Engineer: The target is a bacterial YtkA-like domain-containing protein, possibly a single domain of it.

Target sequence: MQVSKHISIIWTFLFLISCNENNTLSPQFEPEITNNTDSFEFQATGVNNVTQTLTYTWENTGTQANINQASIITSGSATLKIEDTNGEVVYQKDLKENGNFSSVFGFSGDWKITVTLSKMSGDINFRVEKSTP

Starting nanobody sequence: QVQLVESGGGLVQAGGSLRLSCVVSGSISSDYILGWYRQAPGKQRELVAAITSDGDTNYVDSVKGRFTISKDNAKKTVYLQMNSLKPEDTADYFCNLRQKTYKSESVWGQGTQVTVSS

The two are predicted to dock like this:
């Protein structure tokens, strides 16, 4: 068995640990995502001058979502948009607006969560959860 | 094909009441959201109240305890009972229908004006 083959396997596995750090690349921006039925969480720290649009499919079994936003935007901008299973916008807000919010009613199923960053630096944190009466 | 016709607006003194009606013509699916929105001059249109086909309701905080949304399925009508009206409730009130279909667009009524005098 060749030593080079062993090193190549280890080497390939370890080099997926990249993060968004470059202003000239879409840096390998790797937010921490928890995407479960009825609960979605997004966290990114130390974001440095990133321009990127991220989309996620999130299963919501209810007709409304509660959103908690807790971000620090030091430069640039970041927005959160949520569309229900029919593609209708049920929530749209600048991520610098921290607090607890509710979406309007939408239809249950696969909702689309879109995070849009424009030359954004700071920390992003938000949670989207099925609203229960 | 689907049309919404609002009625029941008018001039009322503060503390008074009005009942808005929105009649839906055409076929509606079993899975829908009916809502009342309002727009005052120089302001954005805002949700006032919504009711789902299952009967769940939601209200903007400023109208909770004063306004009640309800529906009559046989008459295909949604109502907004507005009590304890304030001058701040003065707006054009619109009915809205959303139905669970592929990429369906909202259907809006023409609006009915509510004016609350002090």
């Amino acid at each position: 068995m060749q030593v080079s083959k062993h090193i190549s396997i280890i080497w390939t596995f370890l080099f997926l640990i990249s993060c968004n750090e470059n202003n000239t690349l879409s840096p390998q921006f790797e937010p921490e995502i928890t995407n479960n039925t009825d609960s979605f969480e997004f966290q990114a720290t130390g974001v440095n001058n990133v321009t990127q649009t991220l989309t996620y499919t999130w299963e919501n079994t209810g007709t409304q979502a509660n959103i908690n936003q807790a971000s620090i935007i030091t430069s640039g901008s970041a927005t959160l948009k949520i569309e229900d299973t029919n593609g209708e916008v049920v929530y749209q807000k600048d991520l610098k607006e921290n607090g607890n919010f509710s979406s309007v009613f939408g239809f249950s199923g696969d909702w689309k969560i879109t995070v849009t960053l424009s030359k954004m630096s700071g920390d992003i944190n938000f949670r989207v959860e099925k609203s229960t009466p | 094909q689907v049309q919404l016709v609002e009625s029941g607006g008018g001039l009322v003194q503060a503390g008074g009441s009005l009942r808005l009606s929105c009649v839906v013509s055409g076929s509606i699916s079993s899975d829908y959201i009916l809502g009342w929105y309002r727009q005052a001059p120089g302001k954005q249109r805002e949700l006032v109240a919504a009711i789902t086909s299952d009967g769940d309701t939601n209200y903007v905080d400023s109208v909770k305890g004063r306004f009640t949304i309800s529906k009559d399925n046989a008459k295909k009508t949604v109502y907004l009972q507005m009590n304890s009206l304030k001058p701040e409730d003065t707006a054009d009130y619109f009915c809205n229908l959303r139905q669970k279909t592929y990429k369906s667009e909202s259907v809006w009524g023409q609006g009915t004006q509510v004016t609350v005098s002090s």

Analyst: Every structure and binding outcome here is a computed prediction, not a measurement.

Engineer: Numbering sequentially along each chain, the first step is R98N. Binder Arg98, in CDR3, forms a salt bridge with target Asp84, lies against Glu88 and Phe107, and hydrogen-bonds to the Phe105 backbone. Does the mutation cost us any binding?

Analyst: Yes, predicted binding falls sharply, and the binder has no reliable placement. Asparagine is short and neutral, so it probably can neither reach nor pair with the acidic site. We keep the starting sequence as the working design.

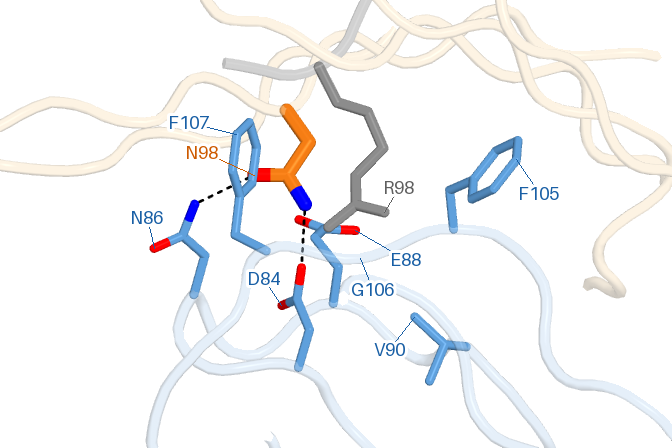
R98N near target Asp84, Glu88 and Phe107, with the old side chain gray, the new one orange and target residues blue. Here and below, any dashes link polar atoms that lie close in one sampled model; the description keeps to bonds found in a majority of the models.

Engineer: Next come I33V and R98E. Binder Ile33, in CDR1, rests on target Phe105, Gly106 and Phe107, while Arg98 pairs with Asp84. Do they impair binding?

Analyst: Yes, severely in the prediction, which yields no trustworthy complex. Glutamate would face Asp84 and Glu88 with like charge, making repulsion plausible. The valine's share is unknown.

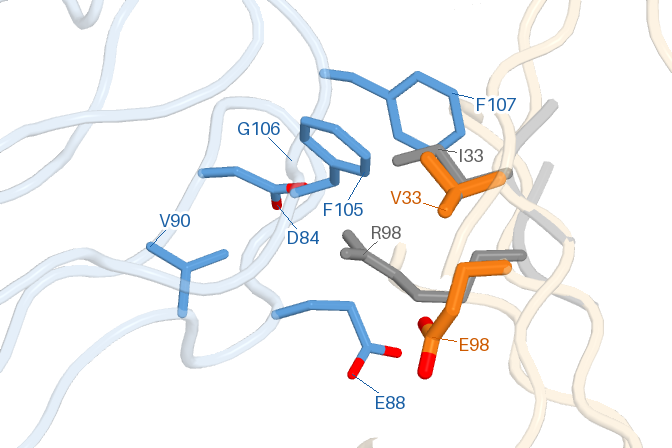
I33V and R98E, overlaid on the earlier pose, near target Asp84, Glu88 and Phe105.

Engineer: Suppose we introduce S106T in CDR3, where the serine only grazes target Glu88. What happens?

Analyst: Predicted binding hardly changes. Thr106 hydrogen-bonds to Glu88, but binder Gln99 loses its backbone bond to target Asn86, and the two may cancel. We keep serine.

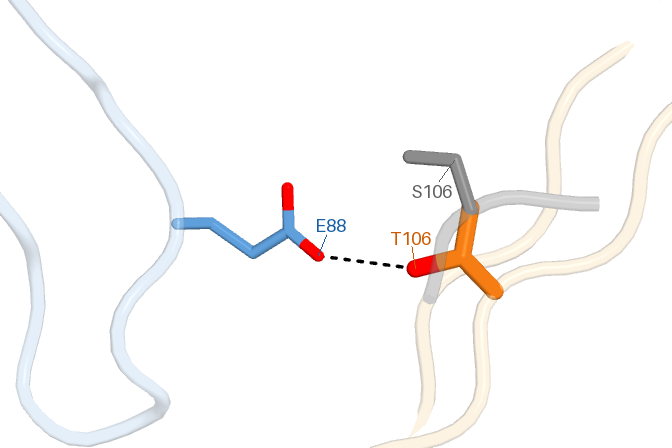
S106T beside target Glu88.

Engineer: In CDR2, Thr52 and Asn58 both sit against target Phe105. Is there a cost to T52I with N58Y?

Analyst: No, modelled binding holds about level. Both retain Phe105, while Ile52 also reaches target Thr63 and Tyr58 reaches Val104. This surface seems to accept larger side chains, but the added contact brings no clear benefit, so neither is kept.

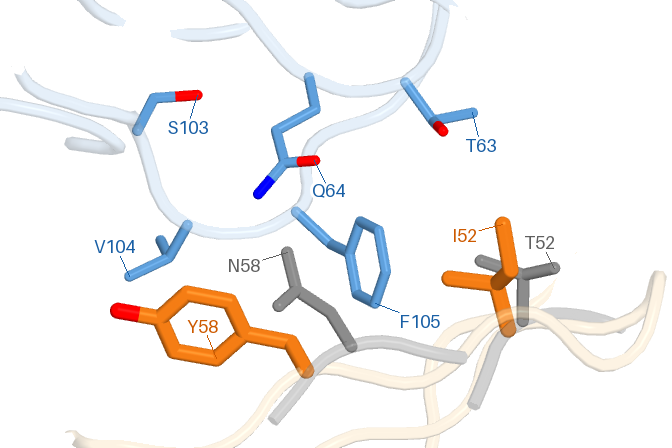
T52I and N58Y near target Thr63, Val104 and Phe105.

Engineer: Now I33F, T52Y and T101S. Ile33 covers target Phe105 through Phe107, Thr52 meets Phe105, and Thr101 in CDR3 brushes Asn86. Is binding impaired?

Analyst: Yes, it is predicted to be far weaker, with no dependable pose. Two new aromatic rings may crowd Phe105, though no single mutation can be blamed. We discard all three.

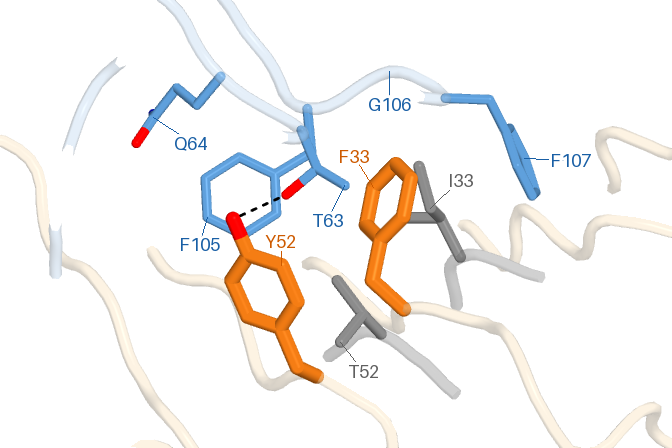
I33F and T52Y near target Phe105, Gly106 and Phe107.

Engineer: What would I33Q, T52M and R98E do? Ile33 and Thr52 share target Phe105, and Arg98 holds the salt bridge to Asp84.

Analyst: Binding is expected to weaken greatly, and the docking becomes uncertain. The charge reversal could be enough, and polar glutamine may suit the phenylalanines poorly. Met52 cannot be judged in this company.

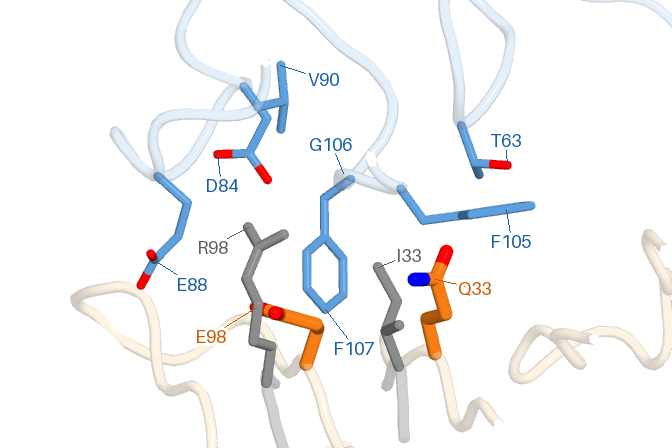
I33Q and R98E near target Asp84, Glu88 and Phe107.

Engineer: Do Q99R and T101S cost anything? Binder Gln99 hydrogen-bonds through its backbone to target Asn86, which Thr101 only skims.

Analyst: No, computed binding stays about the same. Arg99 preserves the bond, plausibly because it uses the main chain, and Ser101 adds its own backbone bond to Asn86. With no clear gain, the working design stands.

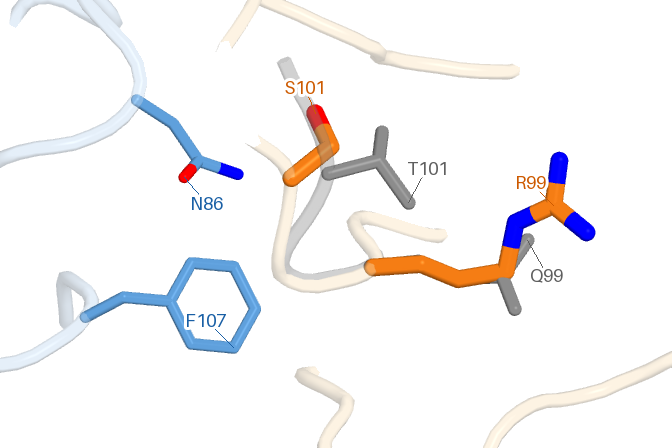
Q99R and T101S near target Asn86 and Phe107.

Engineer: Take T57L, R98S and K100Q. Thr57 in CDR2 grazes target Phe105, and Arg98 pairs with Asp84. Lys100 in CDR3 lies on Phe107 and hydrogen-bonds to the Ser108 backbone. Do these impair binding?

Analyst: Yes, the predicted loss is large, and no convincing pose remains. Two long, positive side chains go at once. Losing Arg98 could account for it, so the other mutations remain unresolved.

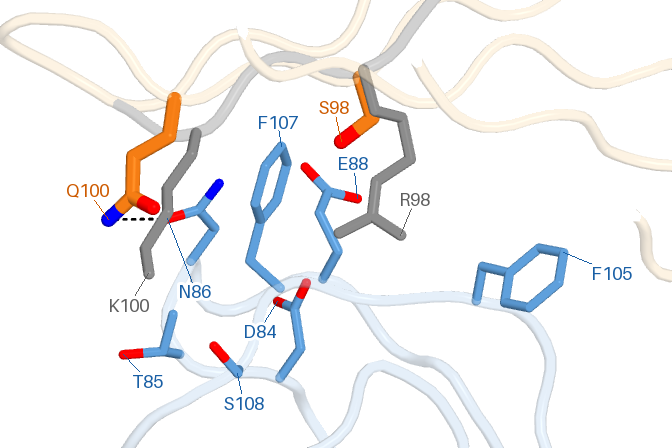
R98S and K100Q near target Asp84, Phe107 and Ser108.

Engineer: Suppose we make Y32H, I33D and S104R. In CDR1, Tyr32 lightly touches target Phe107 and Ile33 covers Phe105 through Phe107. Binder Ser104, in CDR3, brushes Asn86 and Glu88.

Analyst: Modelled binding drops steeply, without a credible complex. Burying aspartate against aromatic rings would be costly, which makes I33D a suspect, though it is not isolated. None is kept.

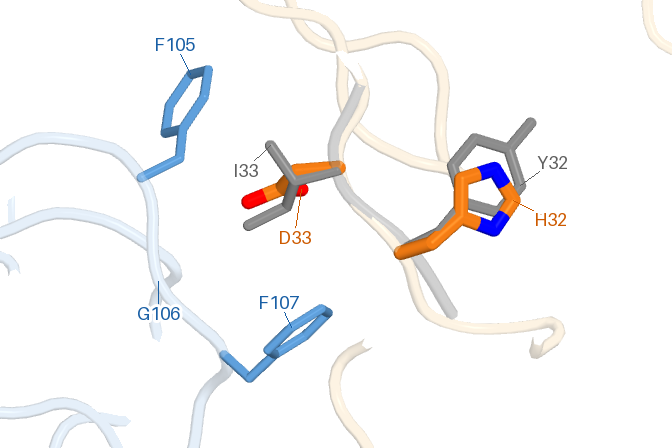
Y32H and I33D, overlaid on the earlier pose, near target Phe105, Gly106 and Phe107.

Engineer: Does N58M alone cost us binding? Binder Asn58 rests against target Phe105.

Analyst: No, predicted binding improves. Met58 contacts both Val104 and Phe105, and binder Lys100 gains a further hydrogen bond to target Ser108. A flexible, nonpolar side chain probably suits this hydrophobic patch. Tyrosine reached the same residues without a gain, albeit alongside T52I, so fit may matter as well as reach. N58M enters the working design.

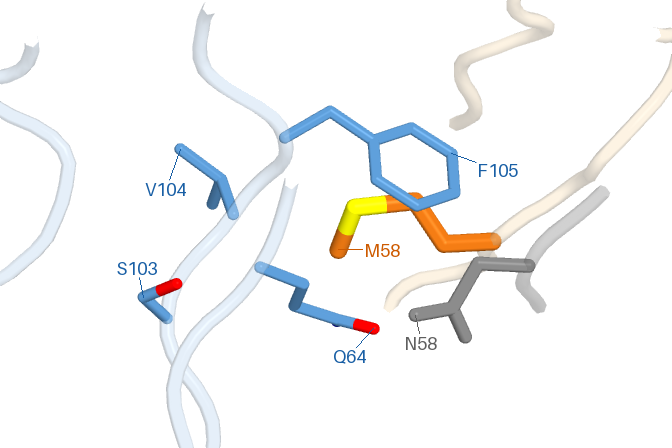
N58M near target Val104 and Phe105.

Engineer: Binder Tyr32 has only slight contact with target Phe107. Does Y32D impair binding?

Analyst: Yes, heavily, according to the prediction. Asp32 makes no lasting target contact, and neighboring binder Asp31 loses its packing on Phe107. Tyrosine may support the shape of CDR1, or adjacent negative charges may disturb it. Tyr32 stays.

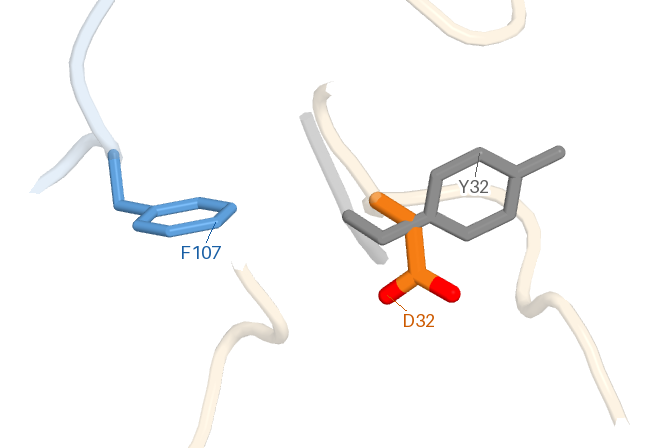
Y32D near target Phe107.

Engineer: What would happen with K100L? Binder Lys100 lies along target Phe107 and hydrogen-bonds to Ser108, including its backbone.

Analyst: Binding is expected to be much weaker, with no reliable pose. Lysine offers a carbon chain for the ring and an amino tip for hydrogen bonds. Leucine offers only carbon, which probably falls short here, so we retain lysine.

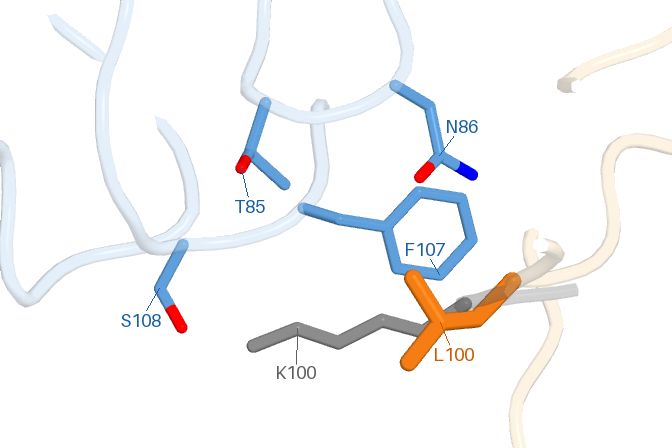
K100L near target Phe107 and Ser108.

Engineer: Binder Gln99 uses its backbone to bond with target Asn86. Does Q99F cost anything?

Analyst: Yes, a great deal of predicted binding, and the placement becomes doubtful. A backbone contact does not explain that. Since arginine was tolerated alongside T101S, the loop may accept flexible polar side chains but not a bulky ring. Gln99 stays.

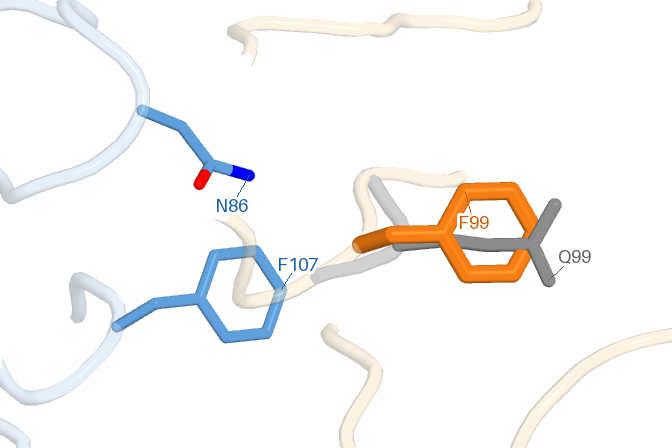
Q99F, overlaid on the earlier pose, near target Asn86 and Phe107.

Engineer: Consider Y32E, I33L and R98K. Tyr32 grazes target Phe107, Ile33 spans Phe105 through Phe107, and Arg98 pairs with Asp84. Is binding impaired?

Analyst: Yes, computed binding is far worse, and no pose is well supported. Lysine keeps the charge but lacks arginine's flat, multi-pronged bonding group, and leucine changes the branching. Yet Glu32 echoes the damaging Asp32, so neither conservative mutation is shown to be at fault. We drop all three.

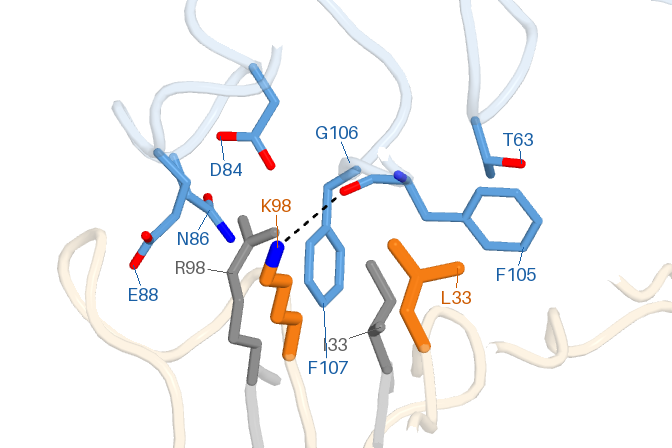
I33L and R98K near target Asp84, Glu88 and Phe107.

Engineer: Suppose S106T goes in again, now with Met58 present. Binder Ser106 still just brushes target Glu88.

Analyst: The prediction again shows little change. This time threonine only grazes Glu88 too, suggesting its earlier hydrogen bond was marginal. Serine remains.

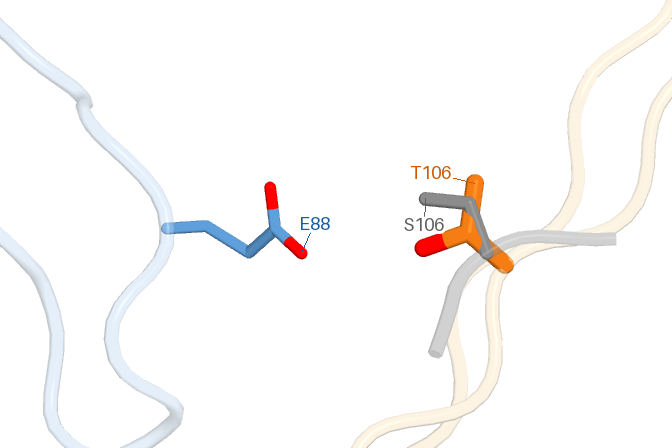
S106T next to target Glu88.

Engineer: Is there a cost to L34M with D56L? Leu34 in CDR1 has no persistent target contact, and Asp56 in CDR2 skims target Phe105 and Pro133.

Analyst: No, the pair gains predicted binding. Leu56 settles against Phe105 and Pro133, while Met34 still makes no regular contact. Replacing a charge with a nonpolar group beside two hydrophobic rings is the likelier explanation, though an indirect effect of Met34 is possible. Both join the working design.

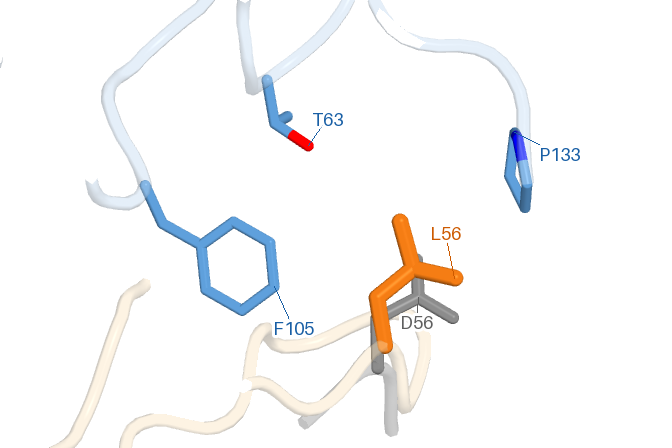
D56L near target Phe105 and Pro133.

Engineer: Now M58L, Y102K and S104N. Met58 covers target Val104 and Phe105. In CDR3, Tyr102 has no stable target contact, and binder Ser104 now shares a backbone-to-backbone hydrogen bond with Asn86. Do they impair binding?

Analyst: No, modelled binding improves. Leu58 keeps the same partners, Lys102 makes no consistent contact, and Asn104 only brushes Asn86. These contacts do not explain the gain. Leucine may fit more snugly, or lysine's charge may complement the target's acidic residues. All three are carried forward.

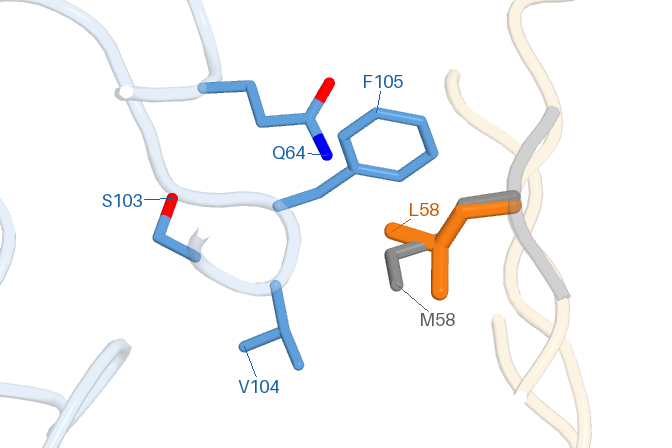
M58L near target Val104 and Phe105.

Engineer: What would L56D with L58E do? Binder Leu56 rests on target Phe105 and Pro133, and Leu58 on Val104 and Phe105.

Analyst: Binding is predicted to weaken. Asp56 keeps Pro133 but loses Phe105. Glu58 retains its packing and adds hydrogen bonds to target Gln64 and the Phe105 backbone. Those bonds apparently do not repay the lost nonpolar cover and the cost of shielding charges from water. Both leucines stay.

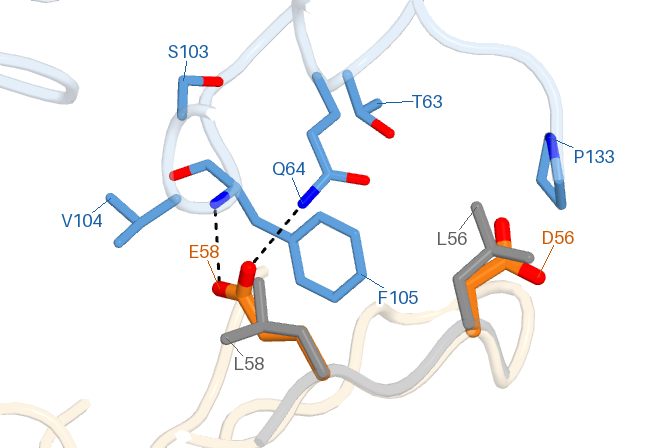
L56D and L58E near target Gln64, Val104, Phe105 and Pro133.

Engineer: Which design comes out best overall?

Analyst: The one carrying L34M, D56L, N58L, Y102K and S104N. Its predicted binding is far better than the start's, and its interface is modelled with confidence.

Final sequence: QVQLVESGGGLVQAGGSLRLSCVVSGSISSDYIMGWYRQAPGKQRELVAAITSDGLTLYVDSVKGRFTISKDNAKKTVYLQMNSLKPEDTADYFCNLRQKTKKNESVWGQGTQVTVSS

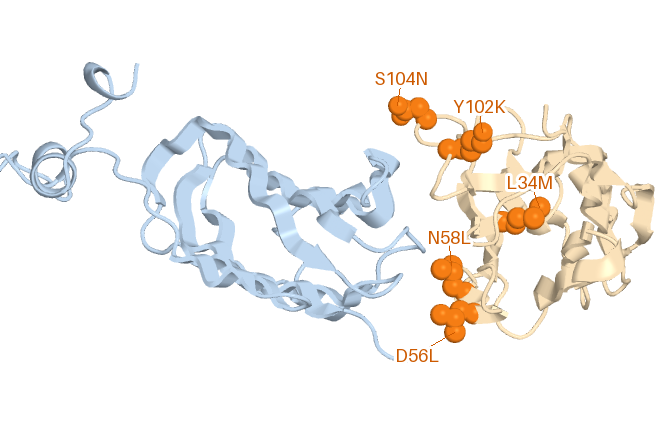
The final complex, with the target pale blue, the binder pale orange and the side chains that differ from the start as orange spheres.

Engineer: So what does this target want from a binder?

Analyst: The predictions favor nonpolar cover around target Val104, Phe105 and Phe107, flanked by specific polar contacts. Binder Ile33 spans Phe105 through Phe107, Ala50 and Thr52 meet Phe105, framework Leu47 meets Val104, and Asp31 rests on Phe107. The gains are associated with CDR2: leucine at 56, against Phe105 and Pro133, and methionine or leucine at 58, against Val104 and Phe105.

In CDR3, they favor arginine at 98 to pair with target Asp84, and lysine at 100 to lie on Phe107 and bond with Ser108. The backbones of binder Gln99 and Lys100 hold target Asn86, with binder Lys103 packed against it.

They argue against replacing Arg98 or Lys100, putting phenylalanine at 99, or making 56 and 58 acidic together. Binder Tyr32 is best kept despite its slight contact. So is Ile33, although it was only changed alongside other positions. Extra hydrogen bonds alone do not reliably improve predicted binding, so the modelled preference is to preserve the charged anchors and fit moderately sized nonpolar side chains around target Phe105.